# Reshaping a minibinder for a Rhizobium HD domain protein

The target is an HD domain-containing protein from Rhizobium leguminosarum.

Target sequence: MLGVAISITAEEHSRQTDKAGRPYIEHVIRVMQNCPMDPEIKTVGVLHDLVGDCPGWSLQRLKERGFSDRVCVSIDAMTKRDGESYEAFVARAGRDEIARHVKLADLRDNSDPARLSMLQDDQRARLTRKYYSAIEMLTKG

Starting minibinder: QAAEDLVAKYMDVPDMLEKYKQILKLFEEMLKEAEEYIASGNNSEEDRKAVKKIKRLIRKAKRKIRKAKKKKRRRRRRR

Predicted starting complex, target first:
């Protein structure tokens, strides 16, 4: 199913850009590549923003496409909820073993110094503290 | 979502040619990952169809690169 997940991400995120106009799939690929060598973890990594970002995709549709309940539960853990604080979201993702690995890979890519250097000093300092605090929370347990 | 916060003020994609080159490179990486998954013993019909779909995306990106190169050359032929 990992190949199926990769093909879905390539199609659904291919026109999506980040706020800098860079292809969003660049981030998603790095998240998958930085996940452990486990097909389920890499599947969640490559799909982790599909439900949140792409209208027409849901946990139900993923189950219908043949993804396991385990994968779908972890994608749900990676999907921030309305009214949920960032800290509560990170803690919830950390309670799912697969989502914890994916969230760490996500945070490590976002906190790459090369990427943070593109920000103004005040924004860079704020996001650096935010991401490193989240990484510490996920690695303490 | 958090990745999009990093670059809110950096919106300089030089031209369509560089954008399509970036996408092509990313699709080639995705193809490699999907093919390695099949080679590790996960050779289902669904995963084979997924590889074919990624190959179609690669061909489409290559066509867009050729079109973008032609458009760029026409603009540079000013005398």
């Amino acid at each position: 199913m990992l190949g199926v997940a990769i093909s879905i991400t390539a199609e659904e995120h291919s026109r999506q850009t980040d706020k800098a106009g860079r292809p969003y799939i660049e981030h998603v690929i790095r998240v998958m590549q930085n996940c452990p060598m486990d097909p389920e973890i890499k599947t969640v990594g490559v799909l982790h923003d599909l439900v949140g970002d792409c209208p027409g995709w849901s946990l139900q549709r993923l189950k219908e496409r043949g993804f396991s309940d385990r994968v779908c539960v972890s994608i749900d853990a990676m999907t921030k909820r309305d009214g949920e604080s960032y800290e509560a979201f990170v803690a919830r993702a950390g309670r799912d073993e697969i989502a914890r690995h994916v969230k760490l890979a996500d945070l490590r890519d976002n906190s790459d110094p090369a990427r943070l250097s593109m920000l103004q000093d005040d924004q860079r300092a704020r996001l650096t503290r935010k991401y490193y605090s989240a990484i510490e929370m996920l690695t303490k347990g | 979502q958090a990745a999009e916060d990093l670059v809110a003020k950096y919106m300089d994609v030089p031209d369509m040619l560089e954008k399509y080159k970036q996408i092509l490179k990313l699709f080639e990486e995705m193809l490699k990952e999907a093919e390695e998954y099949i080679a590790s013993g996960n050779n289902s019909e669904e995963d084979r169809k997924a590889v074919k779909k990624i190959k179609r995306l690669i061909r489409k990106a290559k066509r867009k690169i050729r079109k973008a190169k032609k458009k760029k050359r026409r603009r540079r032929r000013r005398r």

All structures and binding outcomes here were computed, and none was measured.

## The N-terminal loop and the helix faces

The first design combined L6M + I54Y. The binder's L6, in the N-terminal loop, had no lasting contact, while its I54, on helix 2, rested against the target's S7. Under these changes, predicted affinity fell sharply, and no reliable complex emerged. Tyrosine may be too bulky to fit against the small serine, though it was not tested alone.

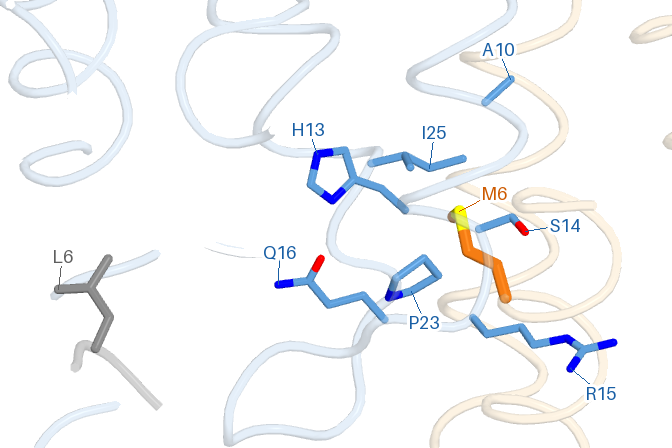
L6M on the earlier pose near the target's S14, R15 and Q16, with the old side chain gray, the new one orange and target residues blue. Only one of the repeated predictions is pictured each time, with dashes for its possible hydrogen bonds; only those that persist from model to model count as bonds in the text.

Next came V7A + A8L + E33D + D47N. The binder's loop residues V7 and A8 made no regular contact. Its E33, on helix 1, leaned on the target's M32, and its D47, on helix 2, hydrogen-bonded to the backbone of the target's M1, G3 and V4. The predicted effect on binding was severely detrimental, leaving no dependable pose. Backbone NH groups at the start of a helix welcome a negative charge, so neutralizing D47 is a plausible cause, as is shortening E33.

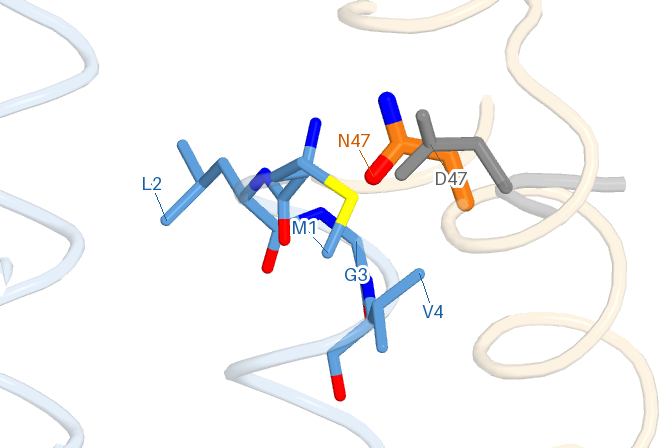
D47N on the earlier pose, beside the target's M1, L2, G3 and V4.

Q1E + I54K changed the binder's free first residue and again replaced the isoleucine against the target's S7. The probable result was a major impairment, with the binder no longer placed convincingly. Burying a lysine's charge is costly, and the two designs that altered I54 together suggest, without proving, that this spot suits a compact, nonpolar side chain.

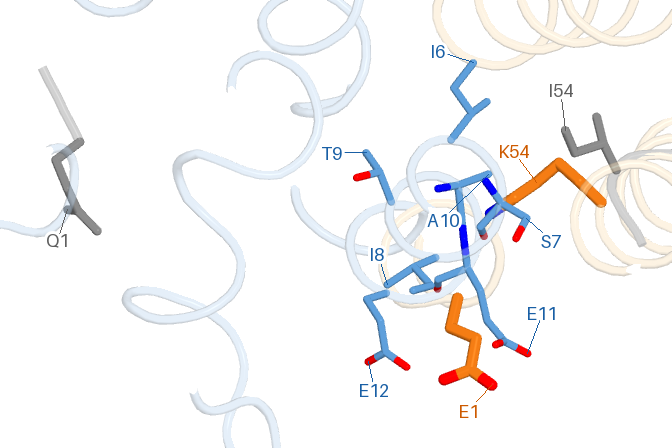
Q1E + I54K on the earlier pose, with the target's S7, A10 and E11 among the residues drawn.

A3Q + L6Q + E29Q + M30W paired two noncontacting loop positions with two on helix 1. The binder's E29 grazed the target's I29 and Q33, and its M30 nestled among the target's I6, T9, A10 and I29. After these changes, the binder was predicted to bind far more loosely, and its position became uncertain. A rigid tryptophan may not fit where flexible methionine did, although the other changes could have contributed.

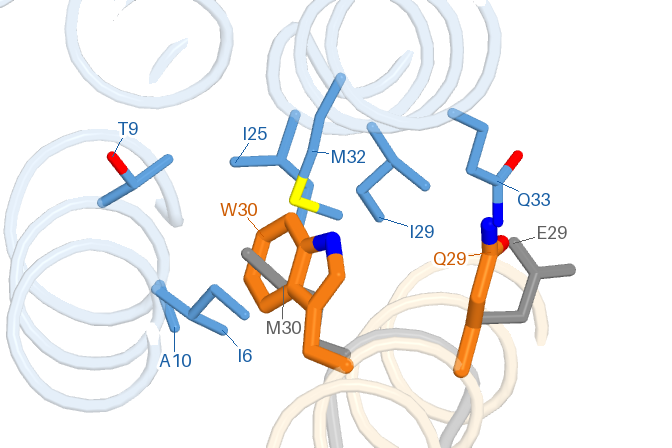
M30W + E29Q on the earlier pose, near the target's I6, T9, A10, I29 and Q33.

## Helix 1 and the loop beside it

E29L, on its own, replaced the binder glutamate that brushed the target's I29 and Q33. Under this change, predicted affinity went up, making this the best design so far. The pose shifted, but the leucine formed no lasting contact, so the contacts do not explain the gain. Leucine may stabilize the helix, or removing a charge from the interface rim may help.

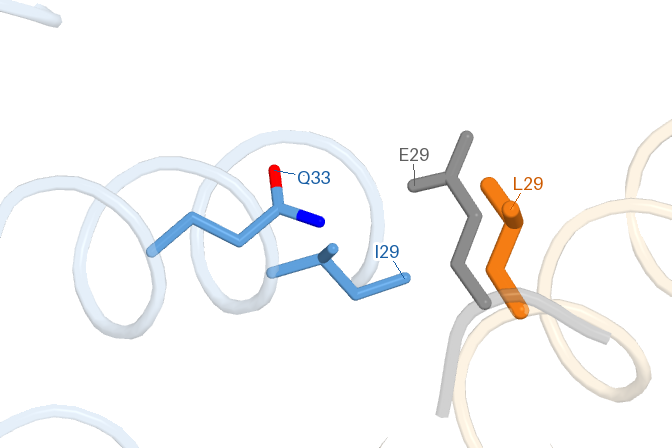
E29L beside the target's I29 and Q33.

With E29L in place, E4V + L6N altered two binder loop residues that had no regular hold on the target. The modelled effect on binding was favorable, and both were carried forward.

The binder's V4 stayed free, but its N6 hydrogen-bonded to the target's S14 and lay against S14 and R15. As the pose moved, the binder's V7 gained a backbone hydrogen bond to S14 and contact with the target's P23. The new loop contacts may have outweighed some losses: the binder's F27 left the target's A10 and S14, and its M30 left T9.

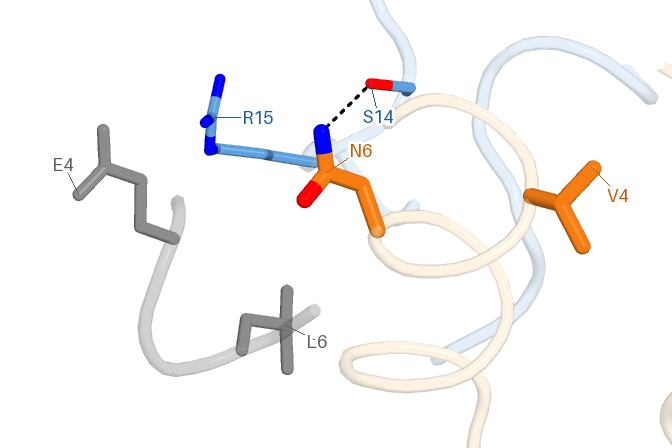
L6N + E4V by the target's S14 and R15, with the old binder laid onto the new pose.

In D12N + E33M + E35Q + R75E, the binder's loop residue D12 had shared a backbone hydrogen bond with the target's G21, and its E33 had touched the target's M32. E35 on helix 1 and R75 on helix 2 were unengaged. This was a probable impairment to binding and was dropped.

The binder's N12 kept the bond and drew against G21, its M33 reached the target's I29, M32 and Q33, and Q35 and E75 stayed free. However, the binder's L26 lost the target's I29, and its F27 lost I25. Contacts added at the rim may have come at the expense of central ones.

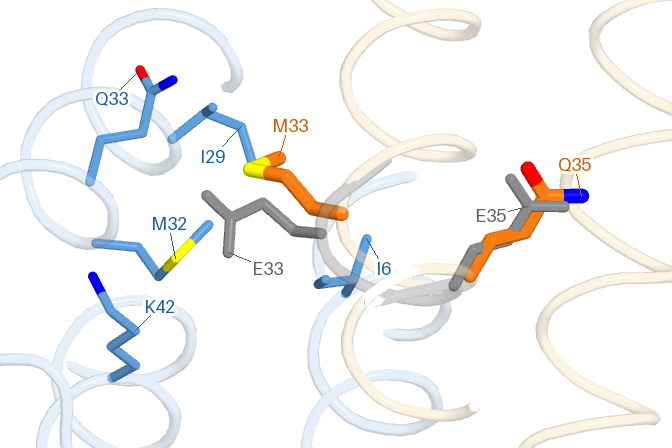
E33M + E35Q near the target's I29, M32 and Q33.

D5L + K19H changed a binder loop residue and a helix 1 residue, neither in regular contact. Afterward, the binder was expected to bind about as before, and the pair was not kept. The binder's L5 skimmed the target's K19, L127 and Y131, and its H19 skimmed S14. In the shifted pose, the binder's Q22 and I23 met the target's P23, and I23 also met S14, while the binder's N6 let go of S14 and R15. The gains and losses may have cancelled.

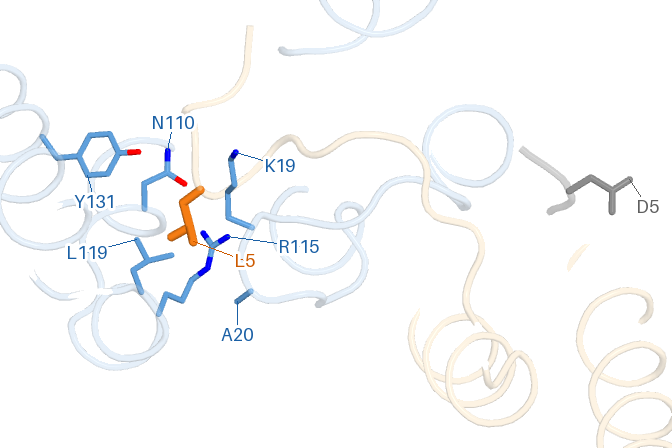
D5L near the target's K19 and Y131, with the old binder laid onto the new pose.

Q22E + E33G altered two helix 1 contacts: the binder's Q22 hydrogen-bonded to the target's R22, and its E33 lay against M32. Under this pair, predicted affinity dropped steeply, with no trustworthy pose. Glutamate should be compatible with an arginine, which makes glycine the likelier cause, since it removes a side chain and tends to weaken a helix. Neither change was isolated.

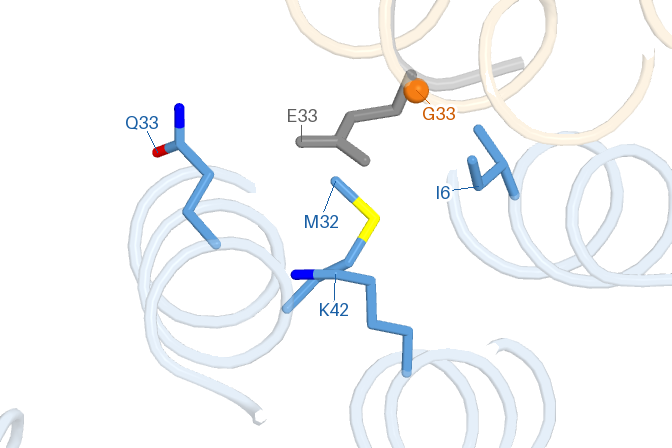
E33G near the target's M32 and Q33.

D5L + I23L revisited the binder's loop alongside helix 1, where I23, like D5, had no persistent contact. The computed effect was strongly detrimental. The binder's L5 stayed free, and its L23 only brushed the target's S14 and I25. The binder moved, regaining contacts from F27 to the target's A10, M30 to T9 and Q22 to P23, but its N6 and V7 lost their hydrogen bonds to S14. Since D5L had been tolerated alongside K19H, leucine's shape at position 23 may be responsible, or H19 may have compensated earlier.

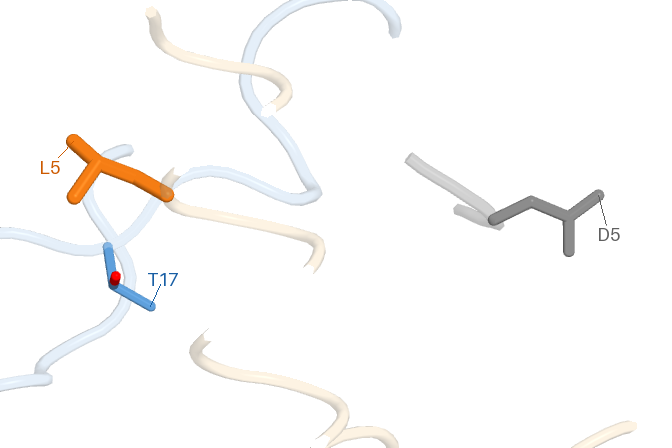
D5L near the target's T17, with the old binder laid onto the new pose.

## The target's N-terminus and the patch around S14

A2P + D15Q + K19H + D47E changed three noncontacting binder residues, A2 in the loop and D15 and K19 on helix 1. It also lengthened D47, which touched the target's M1 and hydrogen-bonded to the backbone of M1, G3 and V4. The set was a probable improvement and became the best design so far.

The binder's E47 kept those bonds and also settled against G3, while its P2 and Q15 stayed free. Its H19 hydrogen-bonded to the backbone of the target's S14 and touched P23. With the pose shifting, the binder's Q22 and I23 met P23, and I23 met S14, as N6 and V7 lost their bonds to that serine. Helix 1 seems to have taken over from the loop there, though no single change can claim the gain.

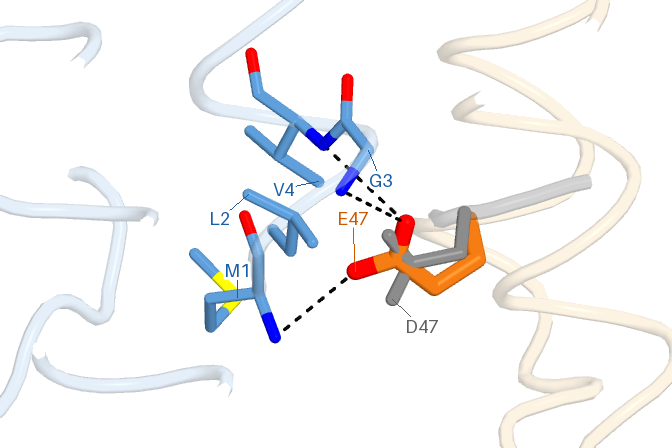
D47E beside the target's M1, L2, G3 and V4.

From this new base, F27E + A34Q put polar side chains on helix 1. The binder's F27 had covered the target's A10, S14 and I25, and its A34 had lightly touched G3 and I6. After these changes, the binder was predicted to bind much more weakly, with no credible pose. A charge probably sits badly on that largely nonpolar patch, and glutamine may also have crowded position 34.

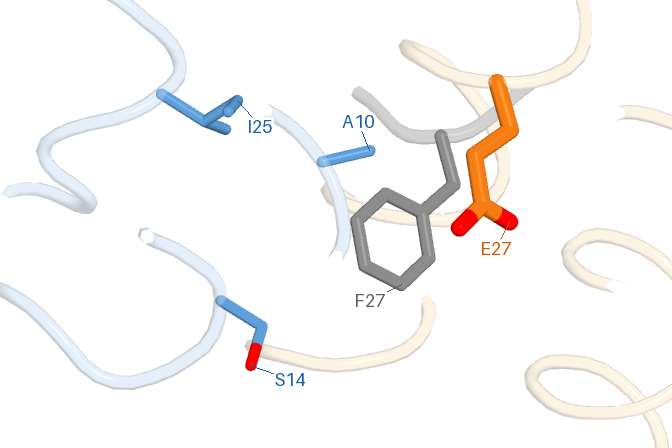
F27E facing the target's A10, S14 and I25.

K25E + F27Y reversed a noncontacting charge on helix 1 and added a hydroxyl to the same binder phenylalanine. Under this pair, predicted affinity held steady, and neither was kept. The binder's Y27 stayed against the target's A10 and I25 and hydrogen-bonded to the A10 backbone, but no longer rested on S14. Keeping the ring apparently preserved what mattered, with no evident benefit from the extra bond.

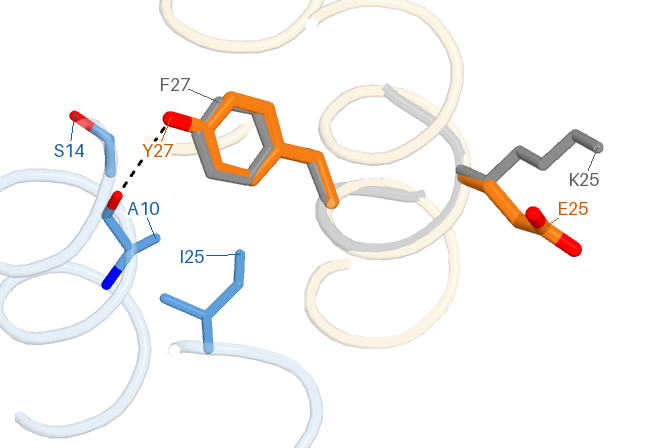
F27Y + K25E with the target's A10, S14 and I25.

## The loops and helix 2

N6D changed a binder loop residue that by now only grazed the target's Q16 and T17. The predicted effect on binding was neutral, so asparagine stayed. The aspartate brushed the target's R15, probably too loosely for the opposite charges to matter.

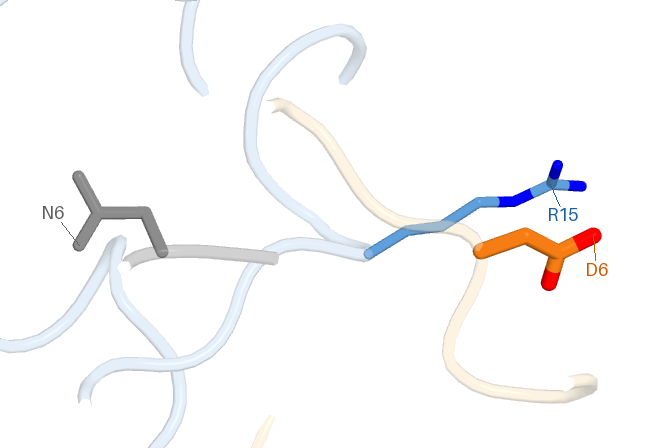
N6D near the target's R15, with the old binder laid onto the new pose.

S44T added a methyl group in the loop between the binder's helices, where S44 had no lasting contact. For binding, this was a probable wash, and it was not kept. Threonine stayed clear of the target too, which likely explains the indifference.

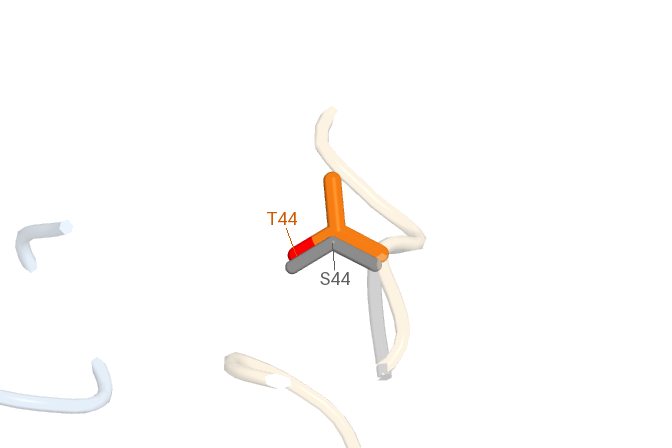
S44T, with no target residue close enough to draw.

K49Q removed a charge from the binder's helix 2, again at a noncontacting position. After it, the binder was expected to bind as before, so lysine stayed. The glutamine formed no contact, and a new one between the binder's V4 and the target's Y24 brought no evident benefit.

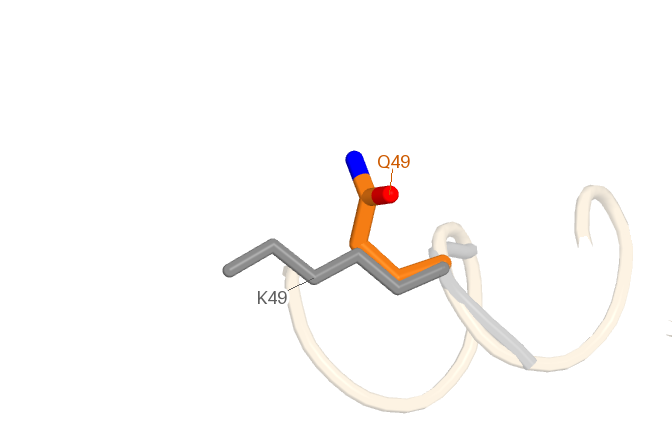
K49Q, with no target residue near enough to be shown.

## What the target wants

The best design overall carried A2P + E4V + L6N + D15Q + K19H + E29L + D47E, and its predicted binding was far better than the starting design's, with a confidently modelled interface.

Final minibinder: QPAVDNVAKYMDVPQMLEHYKQILKLFELMLKEAEEYIASGNNSEEERKAVKKIKRLIRKAKRKIRKAKKKKRRRRRRR

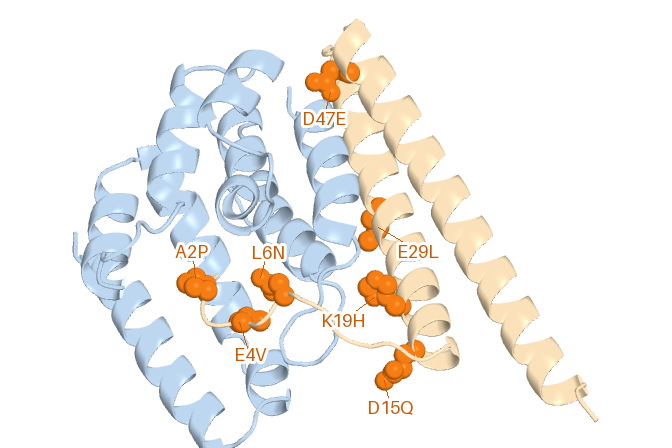
The final complex, with the target pale blue, the binder pale orange and side chains that differ from the start as orange spheres.

The predictions favor a nonpolar center on helix 1: the binder's I23, L26, F27 and M30 against the target's I6, A10, P23, I25 and I29. Position 27 appears to want an aromatic ring and position 30 a flexible hydrophobic chain. On helix 2, compact I54 suits the target's S7, and an acid at position 47 suits the exposed backbone at the target's N-terminus.

At the rim, the predictions favor leucine over glutamate at binder position 29 and keeping E33 against the target's M32. They also favor a hydrogen-bonding partner for the target's S14, finally supplied by the binder's H19. The binder's Y37 against the target's N-terminus and its K53 salt bridge to E11 were present at both start and finish, but were never varied.

The designs with the poorest predictions suggest avoiding extra bulk at binder positions 30 and 54, charge at 27 and 54, leucine at 23, a shorter side chain at 33 and a neutral one at 47. Each of these came with other changes, so all remain inferences.